# Fitting a minibinder to YpeA

A tryptophan juts from a helix of YpeA, a protein from Alphaproteobacteria, marking one end of a nonpolar patch near an exposed strand. This site is the target of a 72-residue minibinder. All structures and binding outcomes here are computed predictions, not measurements.

Target sequence: MSDTEHPTHDIDILQGLRPADRMLAAQGYWDAFARKLRYPLGPECKATAFIGRVLDPGHAISAIARDGTFLGVAGFKTPDGAFVGGGLRDLAAVYGWVGACWRGIAVSALERPCESGVLLMDGIFVMPEARGRGVGTALLAAIERRAAEAGLARIRLDVIDTNPRARALYEREGFKQVATTSLGPLAPVFGFSHAAQMSKAVRQ

Starting binder: GEEAIEKYVEKNLSKAGQRRFRARFKKFKKFAKEFQEETGLNSAELYQPMLALFLFIFFYNEANTVDYDEDN

This is the structural model for those sequences.
Amino acid sequence: MSDTEHPTHDIDILQGLRPADRMLAAQGYWDAFARKLRYPLGPECKATAFIGRVLDPGHAISAIARDGTFLGVAGFKTPDGAFVGGGLRDLAAVYGWVGACWRGIAVSALERPCESGVLLMDGIFVMPEARGRGVGTALLAAIERRAAEAGLARIRLDVIDTNPRARALYEREGFKQVATTSLGPLAPVFGFSHAAQMSKAVRQ
Amino acid sequence: GEEAIEKYVEKNLSKAGQRRFRARFKKFKKFAKEFQEETGLNSAELYQPMLALFLFIFFYNEANTVDYDEDN
Repeated sequence: MSDTEHPTHDIDILQGLRPADRMLAAQGYWDAFARKLRYPLGPECKATAFIGRVLDPGHAISAIARDGTFLGVAGFKTPDGAFVGGGLRDLAAVYGWVGACWRGIAVSALERPCESGVLLMDGIFVMPEARGRGVGTALLAAIERRAAEAGLARIRLDVIDTNPRARALYEREGFKQVATTSLGPLAPVFGFSHAAQMSKAVRQ
Repeated sequence: GEEAIEKYVEKNLSKAGQRRFRARFKKFKKFAKEFQEETGLNSAELYQPMLALFLFIFFYNEANTVDYDEDN
């Protein structure tokens, strides 16, 4: 207890995503959000290829161990861009033109627009071996600092009903539920029934 | 057409729902234009099924959304 050997000092927060971590981030995002995705990106090989193709490191914050090991990433959207964005050509390159058509329409109908003054967090992915070390809390704190530094008024996110651990973290950190969306008959396709939309004011 | 859709939206959605619709419909129109330009498929017969799919997905999701936020 008197030993102050830095339990959180082995976690470095990096604005962005290192090029070497791109594949891990893409795979981790797919693994963590396979059932949470706004529209299906399957199969896994195509989803990972698409995510890896379109990742924008400028809309990410990474957690790195002192030895250089990738621990996790938080992706977000602001009015200026998004962590996982991409366009028609990116969809077509991975899914073909027919797949790009359907998926592009679904994205346009479902994508939450990033309102002025808001940071939309896509989520936090932590490597399985890095869990229980405060990585998720550190990444969330970094997202809040990024929003404050950018002068944004609010952070918003979605959390699915099958992820109570993430929801508990967000509630502890002061997020409030502002909406819920039921998938109804589509629930078996996505593997969850409800998504909560949560919001928090940014302290200035 | 588009006028009828806008009237329906104004009549049947909350102000929050109207904002969601306008933002997403703008993205849909941009996507549809890009798809037509990239593929050369400019037929109105293709646009109508695309629009129908967009409207179905949007209104399904909207009908299943409950807003709780009284301060926002």

The binder lays helices 2 and 3 across the target's Trp97 and neighboring helical residues, while its short strand pairs with the target's around Thr180. Each round makes substitutions in the template, the best binder so far.

## Round 1

In helix 2, Arg24 touches target Ala109 and hydrogen-bonds to Glu111's backbone, near Arg112. The binder's Val66 pairs with target Thr180, while its loop residue Asp69 has no steady partner. What does Arg24→Lys + Val66→Lys + Asp69→Glu do?

Result: The variant is expected to be a stronger binder and becomes the template. Lys24 hydrogen-bonds to target Ala109's backbone and touches Pro113. Lys66 keeps the strand pairing, and Glu69 stays free. Less repulsion from target Arg112 may contribute.

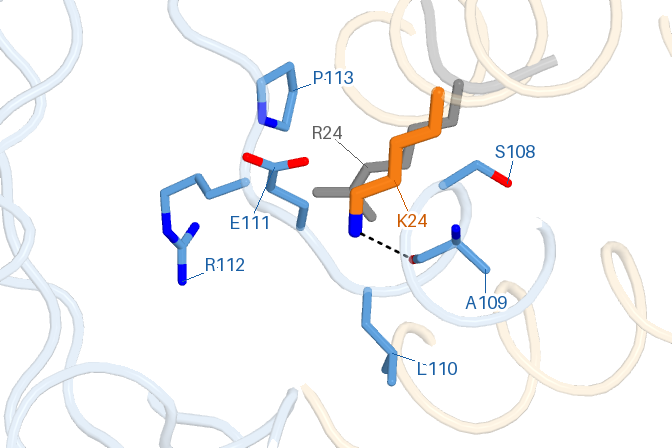
Arg24→Lys near target Ala109, Arg112 and Pro113, with the old side chain gray, the new orange and target residues blue. The close-ups each come from a single predicted structure, whose polar contacts are dashed; the text counts only contacts that most of the models share.

## Round 2

Along helix 2, Phe28 touches target Ile105, Glu34 grazes target Leu88, and Phe35 meets target Leu88, Trp97 and Cys101. Loop residue Tyr68 lies along target Val178 to Thr180. How does Phe28→Gln + Glu34→Leu + Phe35→Tyr + Tyr68→Leu fare?

Result: It is a far poorer predicted binder, with no reliable placement. Added polarity against the nonpolar patch may be partly responsible.

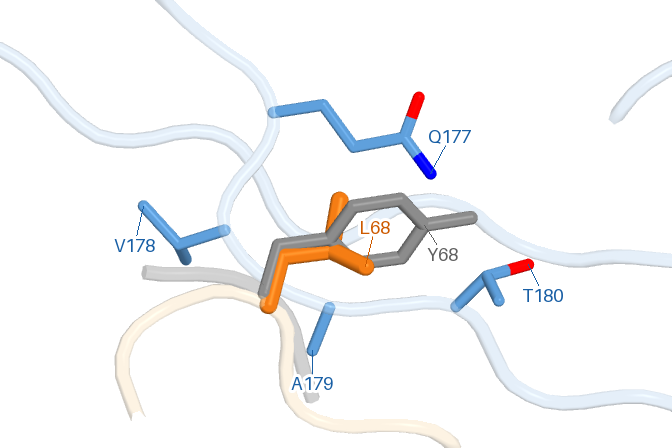
Tyr68→Leu beside target Gln177 to Thr180.

## Round 3

Lys27 brushes target Ser108 and Glu111, Asn64 ends helix 3 against target Ser182, and loop residue Glu70 forms salt bridges with target Arg154 and Arg156. With Phe35 changing too, what follows from Lys27→Asn + Phe35→Met + Asn64→Ser + Glu70→Asp?

Result: The set is predicted to be very harmful. Ser64 still bonds to target Ser182, but Met35 misses target Trp97 and Asp70 loses the salt bridges, probably because aspartate is too short.

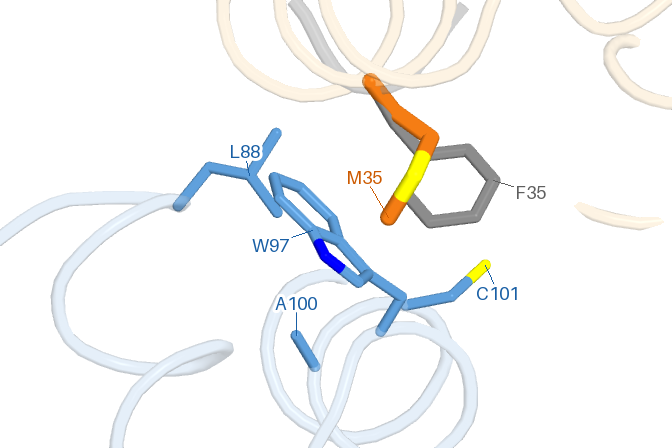
Phe35→Met near target Leu88, Trp97 and Cys101.

## Round 4

Phe54, in helix 3, rests on target Ser108 and Ala109. What if it loses its ring along with Phe35 and Tyr68, in Lys27→Arg + Phe35→Val + Phe54→Leu + Tyr68→Ala?

Result: A much weaker binder is expected, and its position is uncertain. Shrinking these aromatic residues together plausibly leaves gaps across the interface.

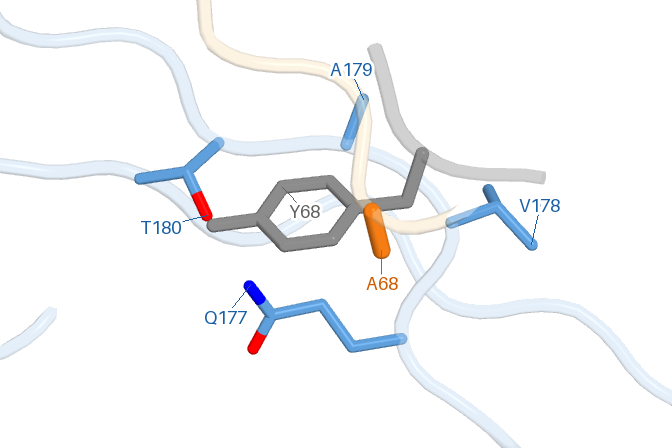
Tyr68→Ala beside target Gln177 to Thr180.

## Round 5

Asn61, in helix 3, only skims target Lys36, Leu110 and Thr181, while Lys66 holds target Thr180 through its backbone. How does Glu34→Val + Phe54→Leu + Asn61→Glu + Lys66→Tyr compare with the template?

Result: This is a far poorer predicted binder, without a dependable arrangement to inspect. Leucine at binder position 54 recurs as a suspect, though it is never tested alone.

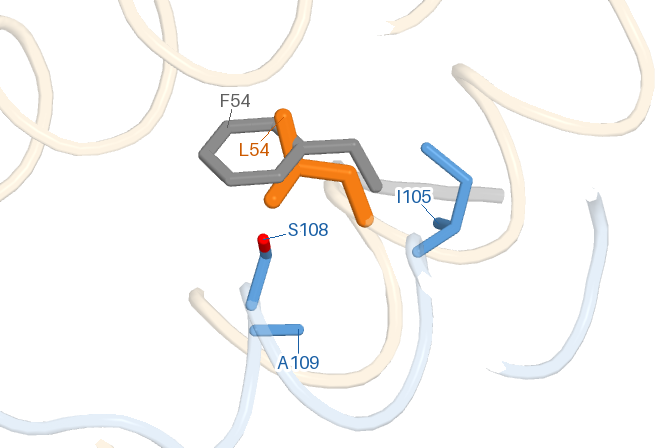
Phe54→Leu near target Ile105, Ser108 and Ala109.

## Round 6

Ala23 and Lys24 both touch target Pro113, and Phe28 covers target Ile105. What comes of remodelling helix 2 with Ala23→Lys + Lys24→Ile + Phe28→Leu + Glu34→Asn?

Result: The change is predicted to be very harmful, and no clear complex emerges. Isoleucine cannot make lysine's side-chain hydrogen bond, which may be one cost.

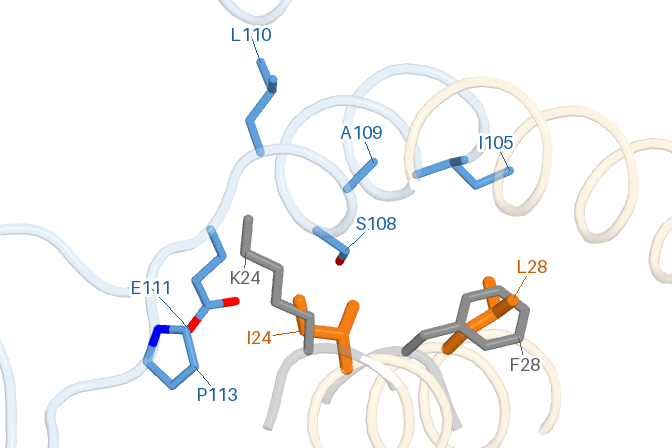
Lys24→Ile + Phe28→Leu near target Ile105, Ala109 and Pro113.

## Round 7

Arg19, in helix 2, grazes target Glu115. In helix 3, Ala44 has no steady partner, Leu53 meets target Trp102 and Ile105, and Asn61 sits near target Lys36. What does Arg19→Lys + Ala44→Pro + Leu53→Met + Asn61→Asp bring?

Result: It gives a better predicted binder, the new template. Asp61 forms a salt bridge with target Lys36 and touches Leu110, Lys19 pairs with target Glu115, and Met53 keeps leucine's partners. Complementary charges probably help.

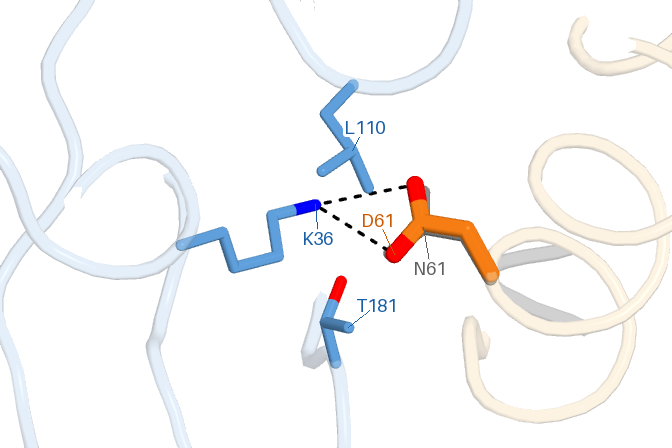
Asn61→Asp near target Lys36, Leu110 and Thr181.

## Round 8

Gln18 in helix 2 and Glu45, Pro49 and Phe56 in helix 3 make no lasting target contact. What is the effect of Gln18→Arg + Glu45→Leu + Pro49→Leu + Phe56→Leu?

Result: These substitutions are predicted to be helpful and join the template. The new residues also lack steady partners, so contacts do not explain the gain. Replacing Pro49 might stabilize helix 3.

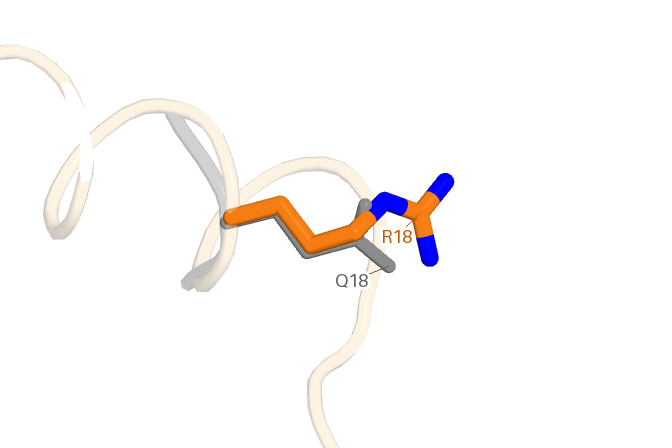
Gln18→Arg, with no target residue close enough to draw.

## Round 9

Glu38, in helix 2, lies against target Leu88 and Trp97 and forms a salt bridge with Arg89. Tyr60, in helix 3, hydrogen-bonds to target Leu183's backbone and touches Leu186. What happens with Lys27→Glu + Glu38→Lys + Phe54→Tyr + Tyr60→Ala?

Result: The variant is expected to be a much weaker binder. Tyr54 retains phenylalanine's contacts, but Lys38 puts positive charge beside target Arg89 and Ala60 loses its partners. Both changes could hurt.

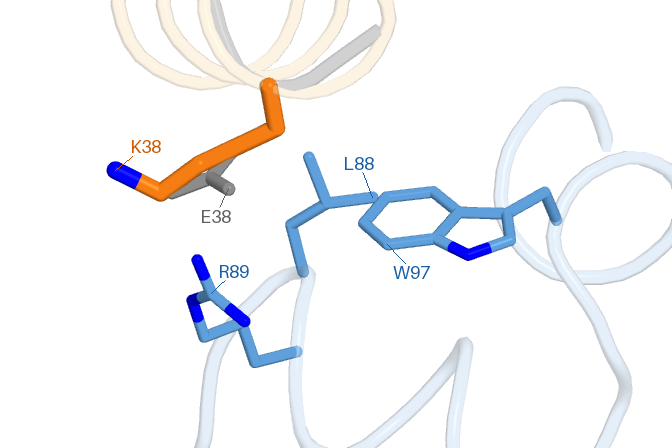
Glu38→Lys near target Leu88, Arg89 and Trp97.

## Round 10

Phe31, in helix 2, nestles among target Leu88, Cys101, Gly104 and Ile105. Ile57, in helix 3, covers target Ala106, Ala109 and Leu110. How does the site respond to Phe28→Ile + Phe31→Trp + Ile57→Phe?

Result: A far poorer predicted binder emerges. Ile28 still meets target Ile105, but Trp31 trades target Cys101 and Ile105 for Gly87 and Leu91, and Phe57 loses target Leu110. The larger side chains seem to fit badly.

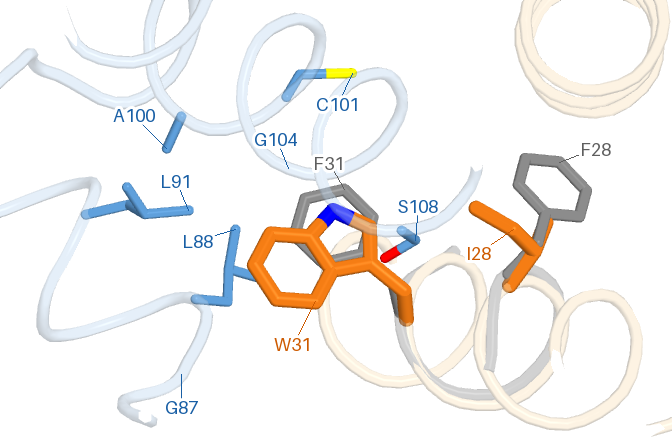
Phe31→Trp + Phe28→Ile near target Leu88, Leu91 and Gly104.

## Round 11

In helix 3, Met50 contacts target Cys101 and Ile105, while Phe58 brushes target Ala109. Where does Phe28→Leu + Phe35→Tyr + Met50→Trp + Phe58→Met lead?

Result: The combination is predicted to be very harmful. Yet the substituted positions keep their partners, and Tyr35 adds a hydrogen bond to target Trp97's backbone. Elsewhere, Phe54 leaves target Ser108 and Asp61 leaves target Leu110, offering only a partial explanation.

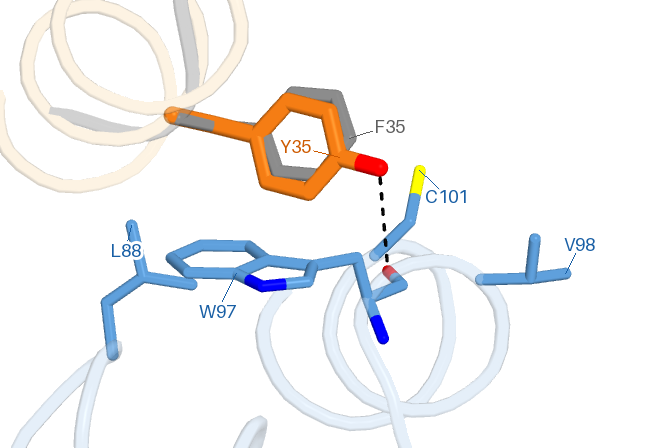
Phe35→Tyr near target Leu88, Trp97 and Cys101.

## Round 12

Asn64 hydrogen-bonds to target Ser182, strand residue Asp67 grazes target Val178 and Ala179, and Tyr68 covers target Gln177 to Ala179. What about Phe58→Asn + Asn64→Asp + Asp67→Ser + Tyr68→Leu?

Result: A weaker binder is expected. Asp64 gains a salt bridge with target Lys36 but loses a side-chain hydrogen bond with Ser182. Leu68 retains only its backbone bond to target Val178. The losses may outweigh the new charge pair.

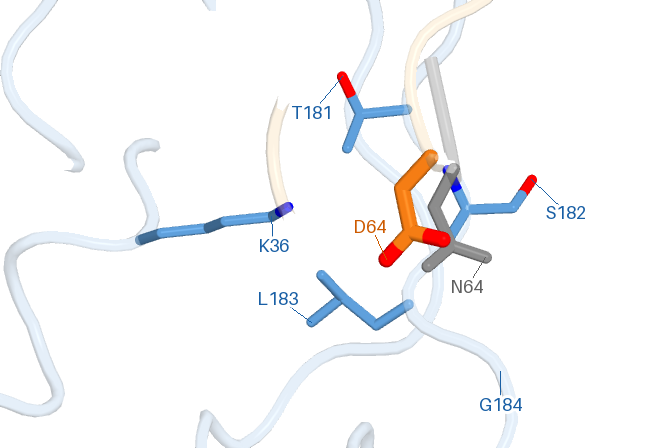
Asn64→Asp near target Lys36 and Ser182.

## Round 13

Phe35 and Glu38 both lean against target Leu88 and Trp97. How does Phe35→Ser + Glu38→Leu + Tyr68→Leu turn out?

Result: It is a much poorer predicted binder. Neither Ser35 nor Leu38 reaches target Trp97, and the salt bridge to target Arg89 disappears. Leu68 keeps tyrosine's contacts this time, making the helix 2 losses the likelier cause.

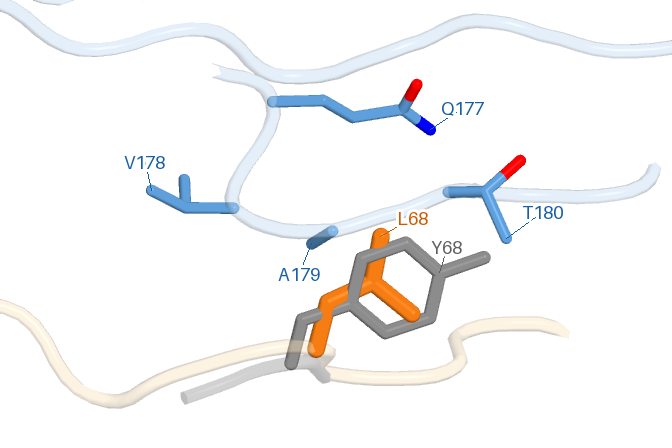
Tyr68→Leu alongside target Gln177, Val178 and Ala179.

## Round 14

Phe31 sits over target Gly104 and its neighbors, while Asp71, in the binder's tail, just reaches target Arg154. What would you expect from Phe31→Ala + Phe54→Tyr + Tyr68→Arg + Asp71→Val?

Result: The set is predicted to be very harmful, leaving no trustworthy placement. Alanine probably leaves empty the space that Phe31's ring fills, though the other substitutions may contribute.

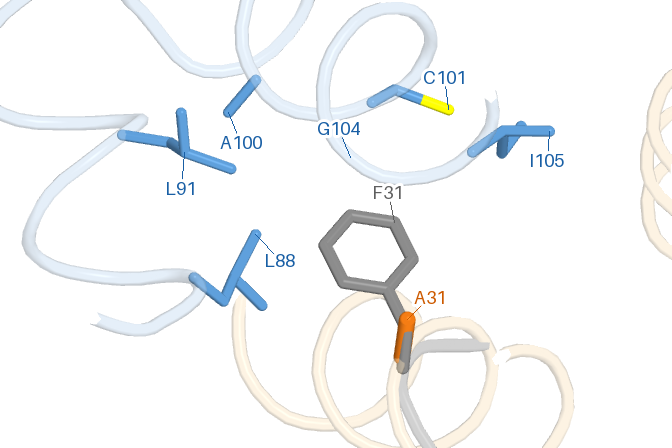
Phe31→Ala, overlaid on the template's pose, near target Leu88, Cys101 and Gly104.

## Round 15

Lys24 bonds to target Ala109's backbone, while Phe31 and, more faintly, Glu34 touch target Leu88. What does Lys24→Glu + Phe31→Ser + Glu34→Tyr do?

Result: This design is expected to be a far weaker binder, and its orientation is unresolved. Likely liabilities are a glutamate unable to donate lysine's hydrogen bond and a small polar serine facing nonpolar surface.

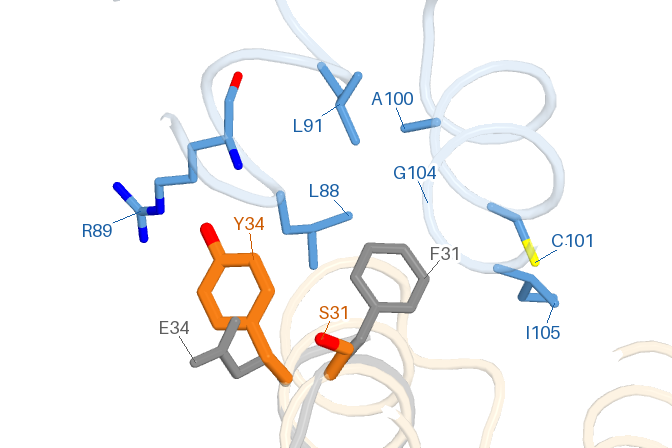
Phe31→Ser + Glu34→Tyr, overlaid on the template's pose, near target Leu88, Arg89 and Ile105.

## Round 16

Lys24 meets target Ala109 and Pro113, Tyr60 holds target Leu183 and Leu186, and Glu70 engages target Arg156 and Val178. How does Lys24→Phe + Tyr60→Ser + Glu70→Asp fare?

Result: It is a far poorer predicted binder. Phe24 spreads over target Ala109 to Pro113 but loses the hydrogen bond, while Ser60 and Asp70 lose steady contact. As in rounds 3 and 9, shorter side chains apparently cannot reach.

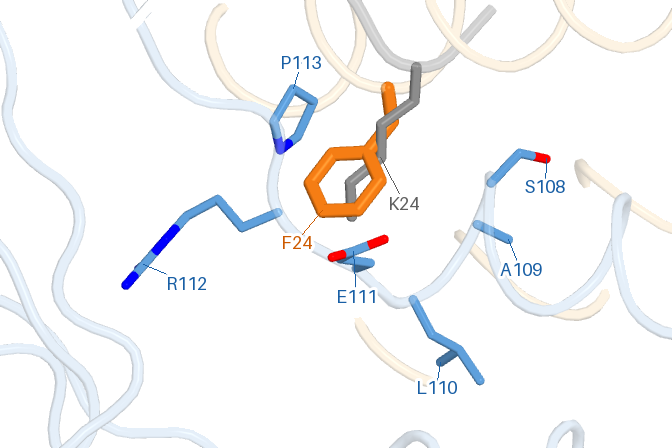
Lys24→Phe beside target Ala109 to Pro113.

## What this target wants

The best design combines the substitutions of rounds 1, 7 and 8. It is a far better predicted binder than the start, with a confidently modelled interface.

Final binder: GEEAIEKYVEKNLSKAGRKRFRAKFKKFKKFAKEFQEETGLNSPLLYQLMLAMFLLIFFYDEANTKDYEEDN

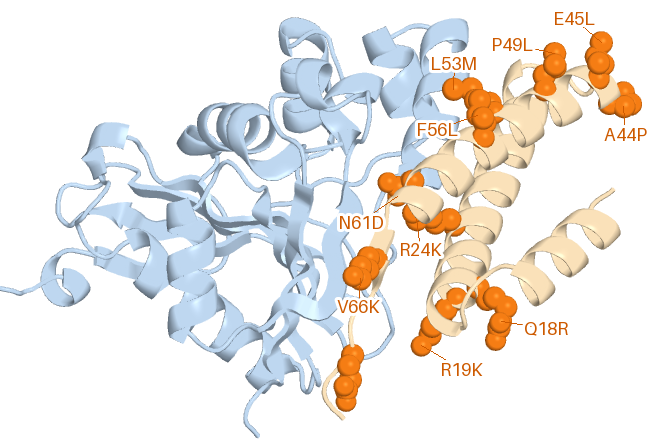
The final complex, with the target pale blue, the binder pale orange and side chains that differ from the start as orange spheres.

The predictions favor a fitted nonpolar face against the target's helices: phenylalanines at binder positions 28, 31, 35 and 54, supported by Met50, Met53 and Ile57. Along the target's strand, they favor backbone pairing through binder positions 64, 66 and 68, with Tyr68 adding packing.

Around this core, they favor polar groups with suitable charge and reach: Lys24 for target Ala109's backbone, Tyr60 for target Leu183's backbone, and the acids Glu38, Asp61 and Glu70 for target Arg89, Lys36 and Arg156, respectively.

Because substitutions always come in groups, each position's role remains an inference. Still, the predictions argue against shrinking the binder's core rings, enlarging positions 31 and 57, shortening positions 60 and 70, or placing positive charge beside target Arg89.